Client: My target is a bacterial GIY-YIG nuclease family protein: MKRPVIYILSNERNTVLYIGVTSNLIQRVYQHKHKTIRGFSAKYNLTKLVYFETFDDMDNAITREKRLKQWHRRWQERLIGEMNPDWRDLYFDII

The starting nanobody is: EVKLVESGGGLVQPGGSLRLSCAASGGIFSLALFGWYRQTPGKQRDLVADINKYGDTFYGDSVKGRFTISRDNTKNTVYLQMNSLKPEDTAVYYCARVDSVRVGVGPKISIYWGQGTQVTVSS

Here is the predicted structure of the unmutated complex.
């Protein structure tokens, strides 16, 4: 079953974040790492998967994504730290 | 199952105040993130305020300084105090509950919505 996923990418130093939504997390992060997606994440070399969360419903995922993008950076960092306190690249845990 | 019931909406003059309540049942209230959203016809729901399980709050720019979200974990209720109301605050206001449950490597998020309560600010 494909599930909607919100994911957060960072640069190596964890100073820039990108929030996205996809139905295929592994493929989408692979595309970011290999720069086959143009835009903000490619410009700032955002390839480290620092957070993700799953949903049963795409509409709720989209609503949540918009909410996360509006939050203070401090809230986003807390969300990441609760799941991934060391800010490791989680990509290698899901492949 | 999780149920959210909003109340407290109504008609108020500009400059007035209203207090919205969201009574929640089901799940573990103290662990959930709650928020208030509002929607006008033909538009997407806009985030008004969030409150996390730690009591930290976030507000949309248009309501900052005028609205206050709070939670009472003993009454399983979330509040939105709305002061200095303006005609542009007119909308249906929805309570939202966000549960996070660890499944495998990462969390699974469920969002639950109330039925909404109408707030009308007219001169």
């Amino acid at each position: 079953m494909k599930r909607p996923v919100i994911y957060i990418l960072s640069n190596e130093r964890n100073t820039v974040l990108y929030i996205g939504v996809t139905s295929n997390l592994i493929q989408r992060v692979y595309q970011h790492k290999h720069k086959t997606i143009r835009g903000f994440s490619a410009k700032y070399n955002l390839t480290k998967l620092v957070y993700f969360e799953t949903f049963d419903d795409m509409d709720n995922a989209i609503t949540r994504e918009k909410r996360l993008k509006q939050w203070h950076r401090r809230w986003q960092e807390r969300l990441i730290g609760e799941m991934n306190p060391d800010w490791r690249d989680l990509y290698f845990d899901i492949i | 199952e999780v149920k959210l019931v909003e109340s407290g909406g109504g008609l108020v003059q500009p400059g007035g105040s209203l207090r919205l309540s969201c009574a929640a049942s089901g799940g573990i209230f103290s662990l959930a993130l709650f928020g208030w959203y509002r929607q006008t016809p033909g538009k997407q729901r806009d985030l008004v305020a969030d409150i996390n399980k730690y009591g930290d709050t976030f507000y949309g720019d248009s309501v900052k300084g005028r609205f206050t979200i709070s939670r009472d974990n003993t009454k399983n209720t979330v509040y939105l105090q709305m002061n200095s109301l303006k005609p542009e605050d007119t909308a249906v206001y929805y309570c939202a509950r966000v549960d996070s449950v660890r499944v495998g490597v990462g969390p699974k998020i469920s969002i639950y919505w109330g039925q909404g309560t109408q707030v009308t600010v007219s001169s």

Where do they meet?

Consultant: The site spans a target strand, Y51 to F55, a helical face from N60 to Q70, and a patch including W71, W75, R78, E82 and M83. The nanobody's CDR3 lies along the strand, its framework against the helix, and its CDR2 over the patch. Numbering is sequential along each chain, not by an antibody scheme. Every structure and binding outcome here is computed, not measured.

Client: What does K108→L/I109→Y in CDR3 do?

Consultant: It brings a large predicted loss. Originally, K108 forms a salt bridge with target D56, while I109 rests against target E53 and F55 and pairs backbones with T54. The variant cannot be placed reliably, so neither substitution can be singled out. The start remains the parent sequence, on which variants are built.

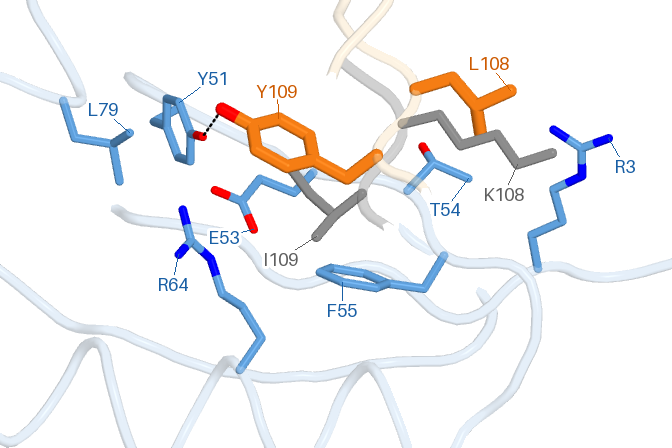
K108→L/I109→Y, with old side chains gray, new ones orange, and target residues, including E53, T54 and F55, blue. Dashes in these pictures mark polar contacts in a single prediction; the description keeps to bonds found in a majority of the models.

Client: And N52→L in CDR2?

Consultant: Predicted binding is stronger, and this becomes the parent sequence. Asparagine touches target W75, whereas leucine reaches both W71 and W75. A nonpolar side chain plausibly suits those two rings better than an amide.

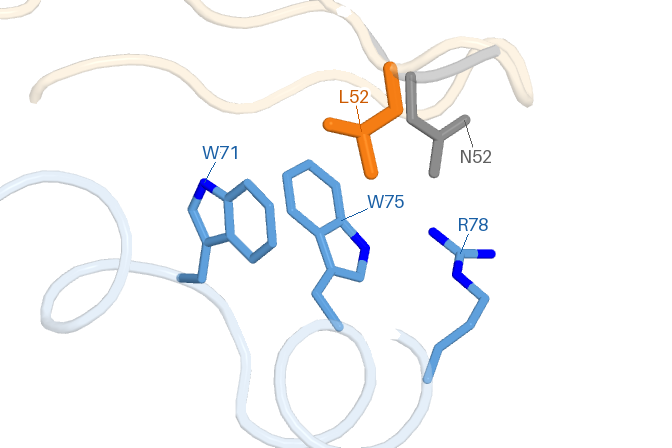
N52→L beside target W71, W75 and R78.

Client: How about Y54→H in CDR2 with I109→R?

Consultant: Y54→H/I109→R is a far poorer predicted binder and is dropped. In the parent sequence, Y54 leans on target R78 and hydrogen-bonds to E82. Arginine at binder position 109 might be repelled by target R64, but without a dependable model of the complex, that is conjecture.

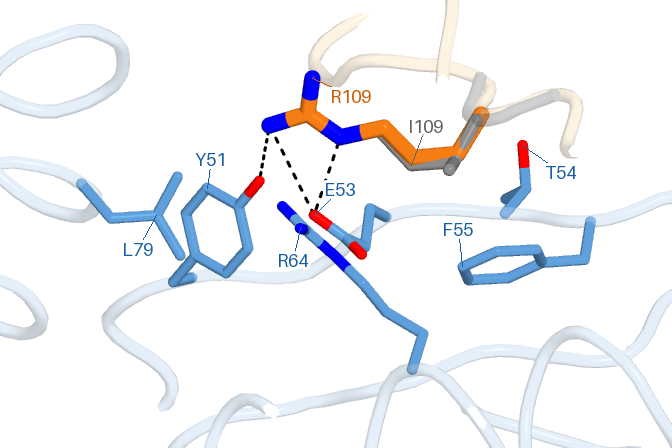
I109→R near target E53, F55 and R64.

Client: What about I109→Y alone?

Consultant: It is predicted to be strongly deleterious, again with no trustworthy placement. This substitution suffices for a large loss, perhaps because tyrosine fits poorly where isoleucine meets the target strand.

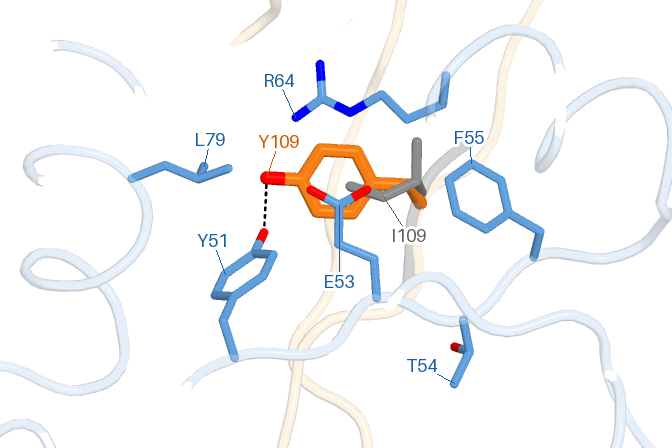
I109→Y near target E53, T54 and F55.

Client: How does Y54→W/P107→A fare?

Consultant: It gives a predicted gain, and both substitutions are carried forward. W54 lies against target R78 and E82, giving up tyrosine's hydrogen bond. In CDR3, A107 loses proline's contacts with target Y51 and M83 but adds a backbone hydrogen bond to F52, keeping those to T54. Alanine has the backbone NH that proline lacks, which may improve strand pairing, though this variant cannot divide the credit.

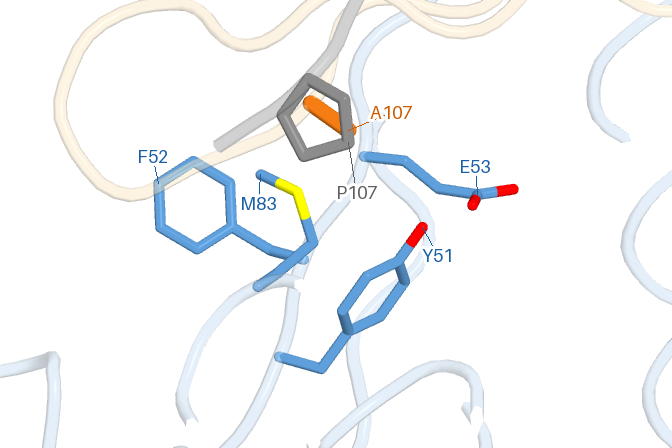
P107→A beside target Y51, F52, E53 and M83.

Client: And I109→Y/I111→N, both in CDR3?

Consultant: Predicted binding is much weaker. Y109 keeps the strand contacts and adds target R64, while N111 touches target N60 as isoleucine does. The contacts alone do not explain the loss.

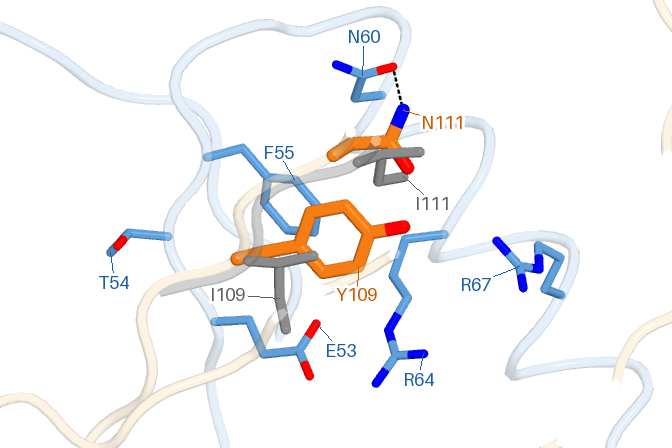
I109→Y/I111→N with target E53, F55, N60 and R64.

Client: What happens with T57→W/R102→L?

Consultant: The pair is predicted to be harmful. Position 57 in CDR2 only grazes target W75 either way. In CDR3, L102 still touches target M83 but loses arginine's hydrogen bonds to the backbone of E82 and M83. That is a plausible cause, although not an isolated one.

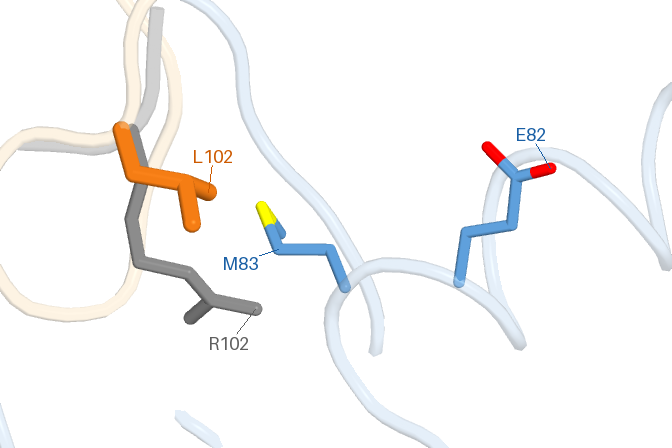
R102→L beside target E82 and M83.

Client: And A32→S/V105→P?

Consultant: Together they are predicted to be neutral, and the parent sequence stays. Position 32 in CDR1 makes no lasting target contact as either residue. In CDR3, proline sits against target F52 and D93 like valine, so it seems an adequate compact replacement.

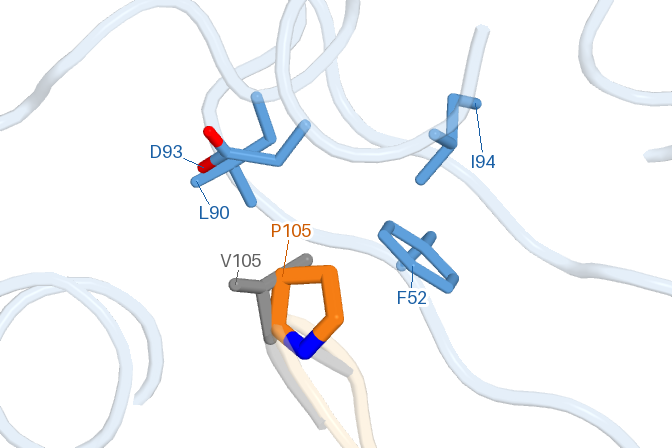
V105→P among target F52, L90, D93 and I94.

Client: What does V98→Q in CDR3 do?

Consultant: It makes a poorer predicted binder. Valine only brushes target R64, while glutamine settles against it. The added contact does not account for the result, though partly burying a polar amide may carry a cost.

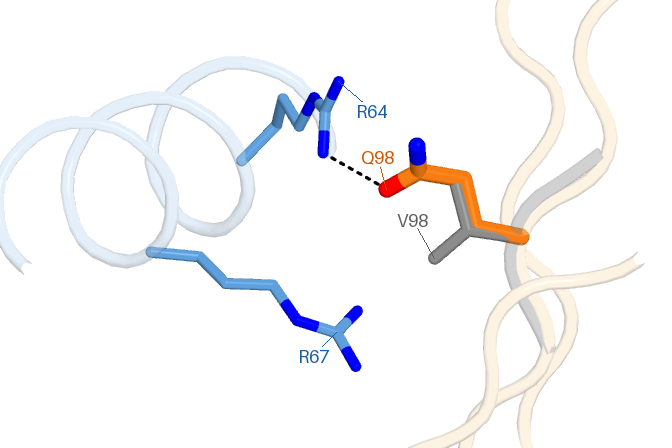
V98→Q near target R64 and R67.

Client: And L33→Y in CDR1?

Consultant: Predicted binding is about the same, so L33 stays. Both residues contact target W71, and the larger ring brings no evident advantage.

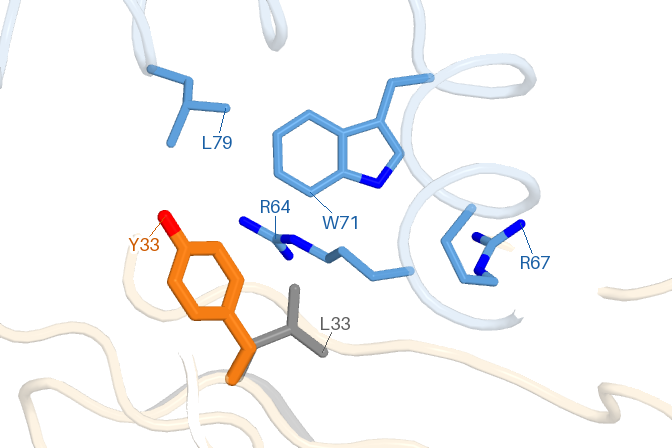
L33→Y with target R64, R67, W71 and L79.

Client: How about W54→Q?

Consultant: That is a predicted loss. Glutamine scarcely reaches target R78 and E82, where tryptophan rests, and binder K53 loses its salt bridge to target E82. A broad ring probably covers those long side chains better.

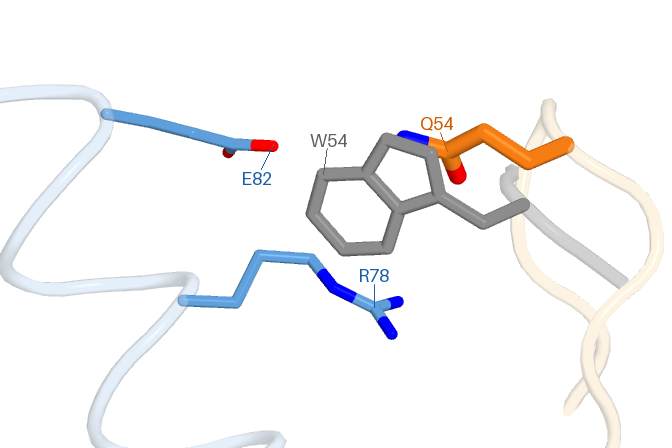
W54→Q beside target R78 and E82.

Client: What about D50→E in CDR2?

Consultant: It is predicted to be beneficial and joins the parent sequence. Glutamate keeps the salt bridge to target R67, while also lying against that residue and hydrogen-bonding to target W71. The extra methylene apparently gives the same charge a more useful reach.

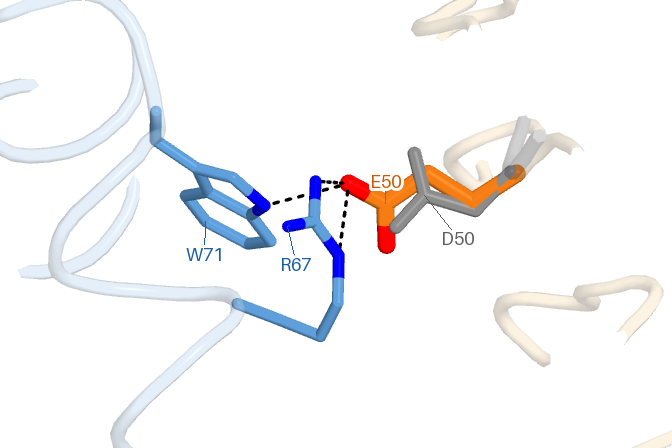
D50→E beside target R67 and W71.

Client: And I109→Y on this parent sequence?

Consultant: Predicted binding is weaker. Tyrosine retains the strand contacts and adds target N60 and R64, but packing is lost between binder I111 and target N60, binder Y37 and target T63, and binder E50 and target R67. The ring may be nudging the binder off the helix.

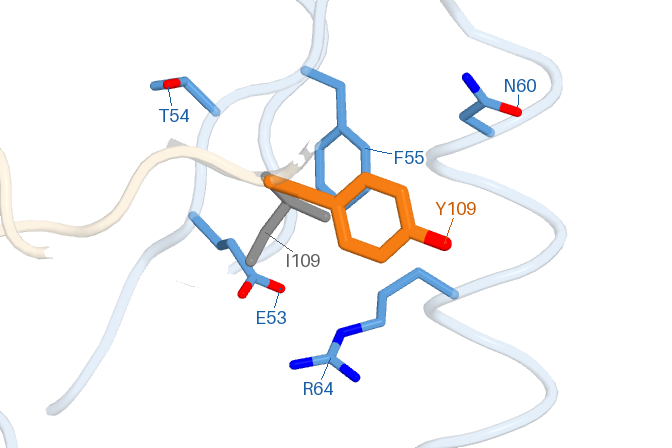
I109→Y among target E53, F55, N60 and R64.

Client: What does W54→Y do?

Consultant: The reversion is predicted to be harmless, with no gain, so W54 stays. Tyrosine also covers target R78 and E82, and hydrogen-bonds to the latter. This suggests that P107→A supplies the earlier paired gain, although the surrounding sequence now differs.

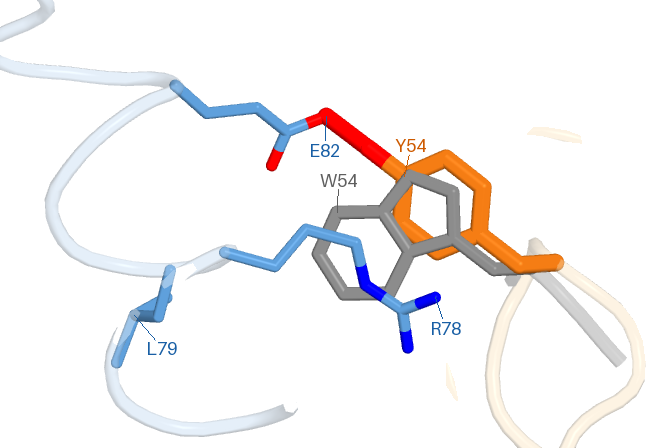
W54→Y near target R78, L79 and E82.

Client: And I109→N?

Consultant: It is predicted to be deleterious. Asparagine preserves the strand contacts and adds a hydrogen bond to target E53, while binder E50 loses its packing against target R67. The new bond apparently cannot replace isoleucine's nonpolar fit beside target F55.

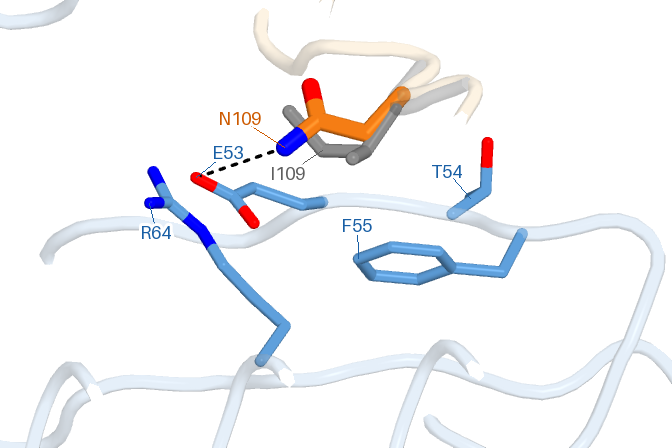
I109→N beside target E53, T54, F55 and R64.

Client: How does D56→T/I111→R fare?

Consultant: The result is a predicted loss. In CDR2, T56 still touches target W75 but lacks aspartate's hydrogen bond to it and its salt bridge with target R78. R111 contacts target T63 as well as N60, while binder W113 loses its hydrogen bond to N60. Either substitution could be responsible.

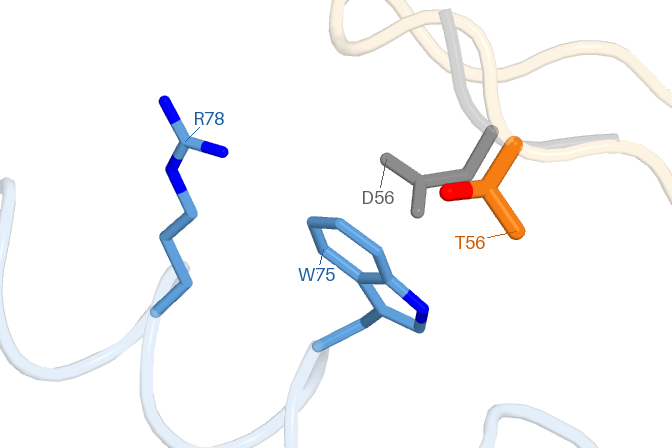
Binder D56→T beside target W75 and R78.

Client: What about L52→N/A107→G?

Consultant: This variant is a poorer predicted binder. N52 loses target W71 and hardly meets W75. G107 keeps the backbone hydrogen bonds but no longer rests on target E53. The loss agrees with leucine's earlier advantage, though glycine's flexibility may also contribute.

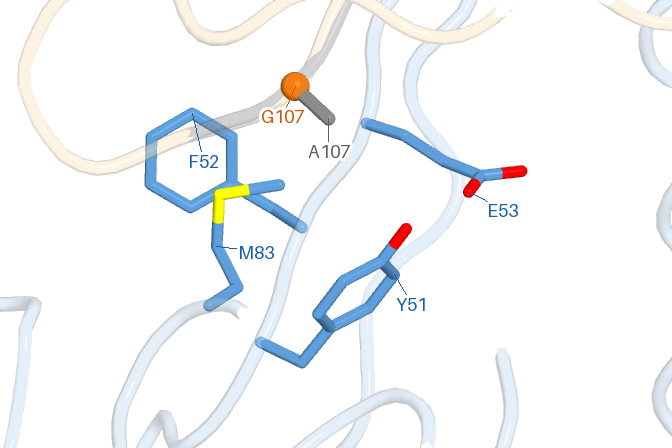
A107→G near target Y51, F52, E53 and M83.

Client: And the binder's D56→Y?

Consultant: Predicted binding is essentially unchanged, so aspartate stays. Tyrosine gives up the salt bridge to target R78 and the hydrogen bond to W75, but lies against both residues and hydrogen-bonds to R78. A negative charge therefore seems dispensable here.

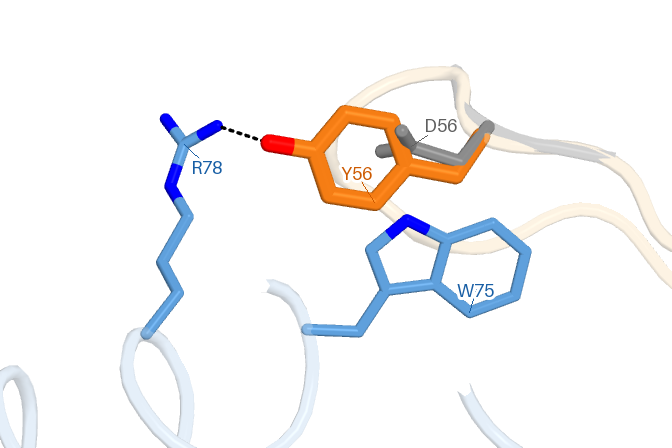
Binder D56→Y beside target W75 and R78.

Client: Which design comes out best overall?

Consultant: The one carrying D50→E/N52→L/Y54→W/P107→A, a far better predicted binder than the start, with a confidently modelled interface. Its sequence is: EVKLVESGGGLVQPGGSLRLSCAASGGIFSLALFGWYRQTPGKQRDLVAEILKWGDTFYGDSVKGRFTISRDNTKNTVYLQMNSLKPEDTAVYYCARVDSVRVGVGAKISIYWGQGTQVTVSS

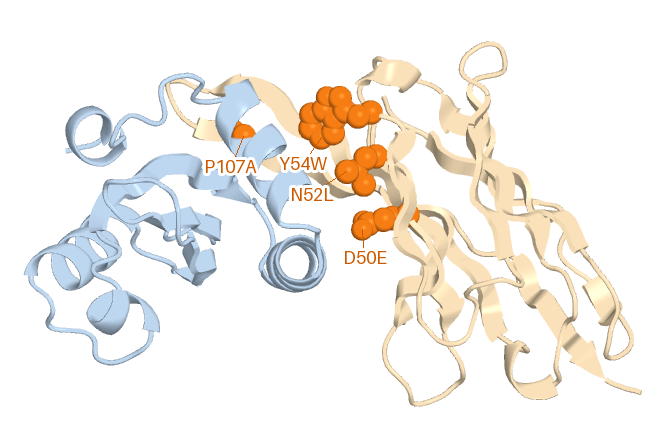
The final complex, with the target pale blue, the binder pale orange, and side chains that differ from the start as orange spheres.

Client: What does this target want from a binder?

Consultant: Along the target strand, the predictions favor backbone pairing through binder positions 107 and 109, with alanine offering a free NH at 107 and isoleucine at 109. Nearby, binder R102 bonds to the backbone of target M83, K108 pairs with target D56, and I111 and W113 meet target N60, though their individual worth is unresolved.

In CDR2, the predictions favor glutamate at 50 for target R67 and W71, leucine at 52 against target W71 and W75, and tryptophan or tyrosine at 54 over target R78 and E82. Binder position 56 can engage target W75 and R78 as either aspartate or tyrosine.

They disfavor bulky tyrosine or polar asparagine at binder position 109, and glutamine at 54 or 98. Several of those add contacts yet weaken predicted binding, so a side chain's shape and polarity appear to matter more than how many neighbors it touches.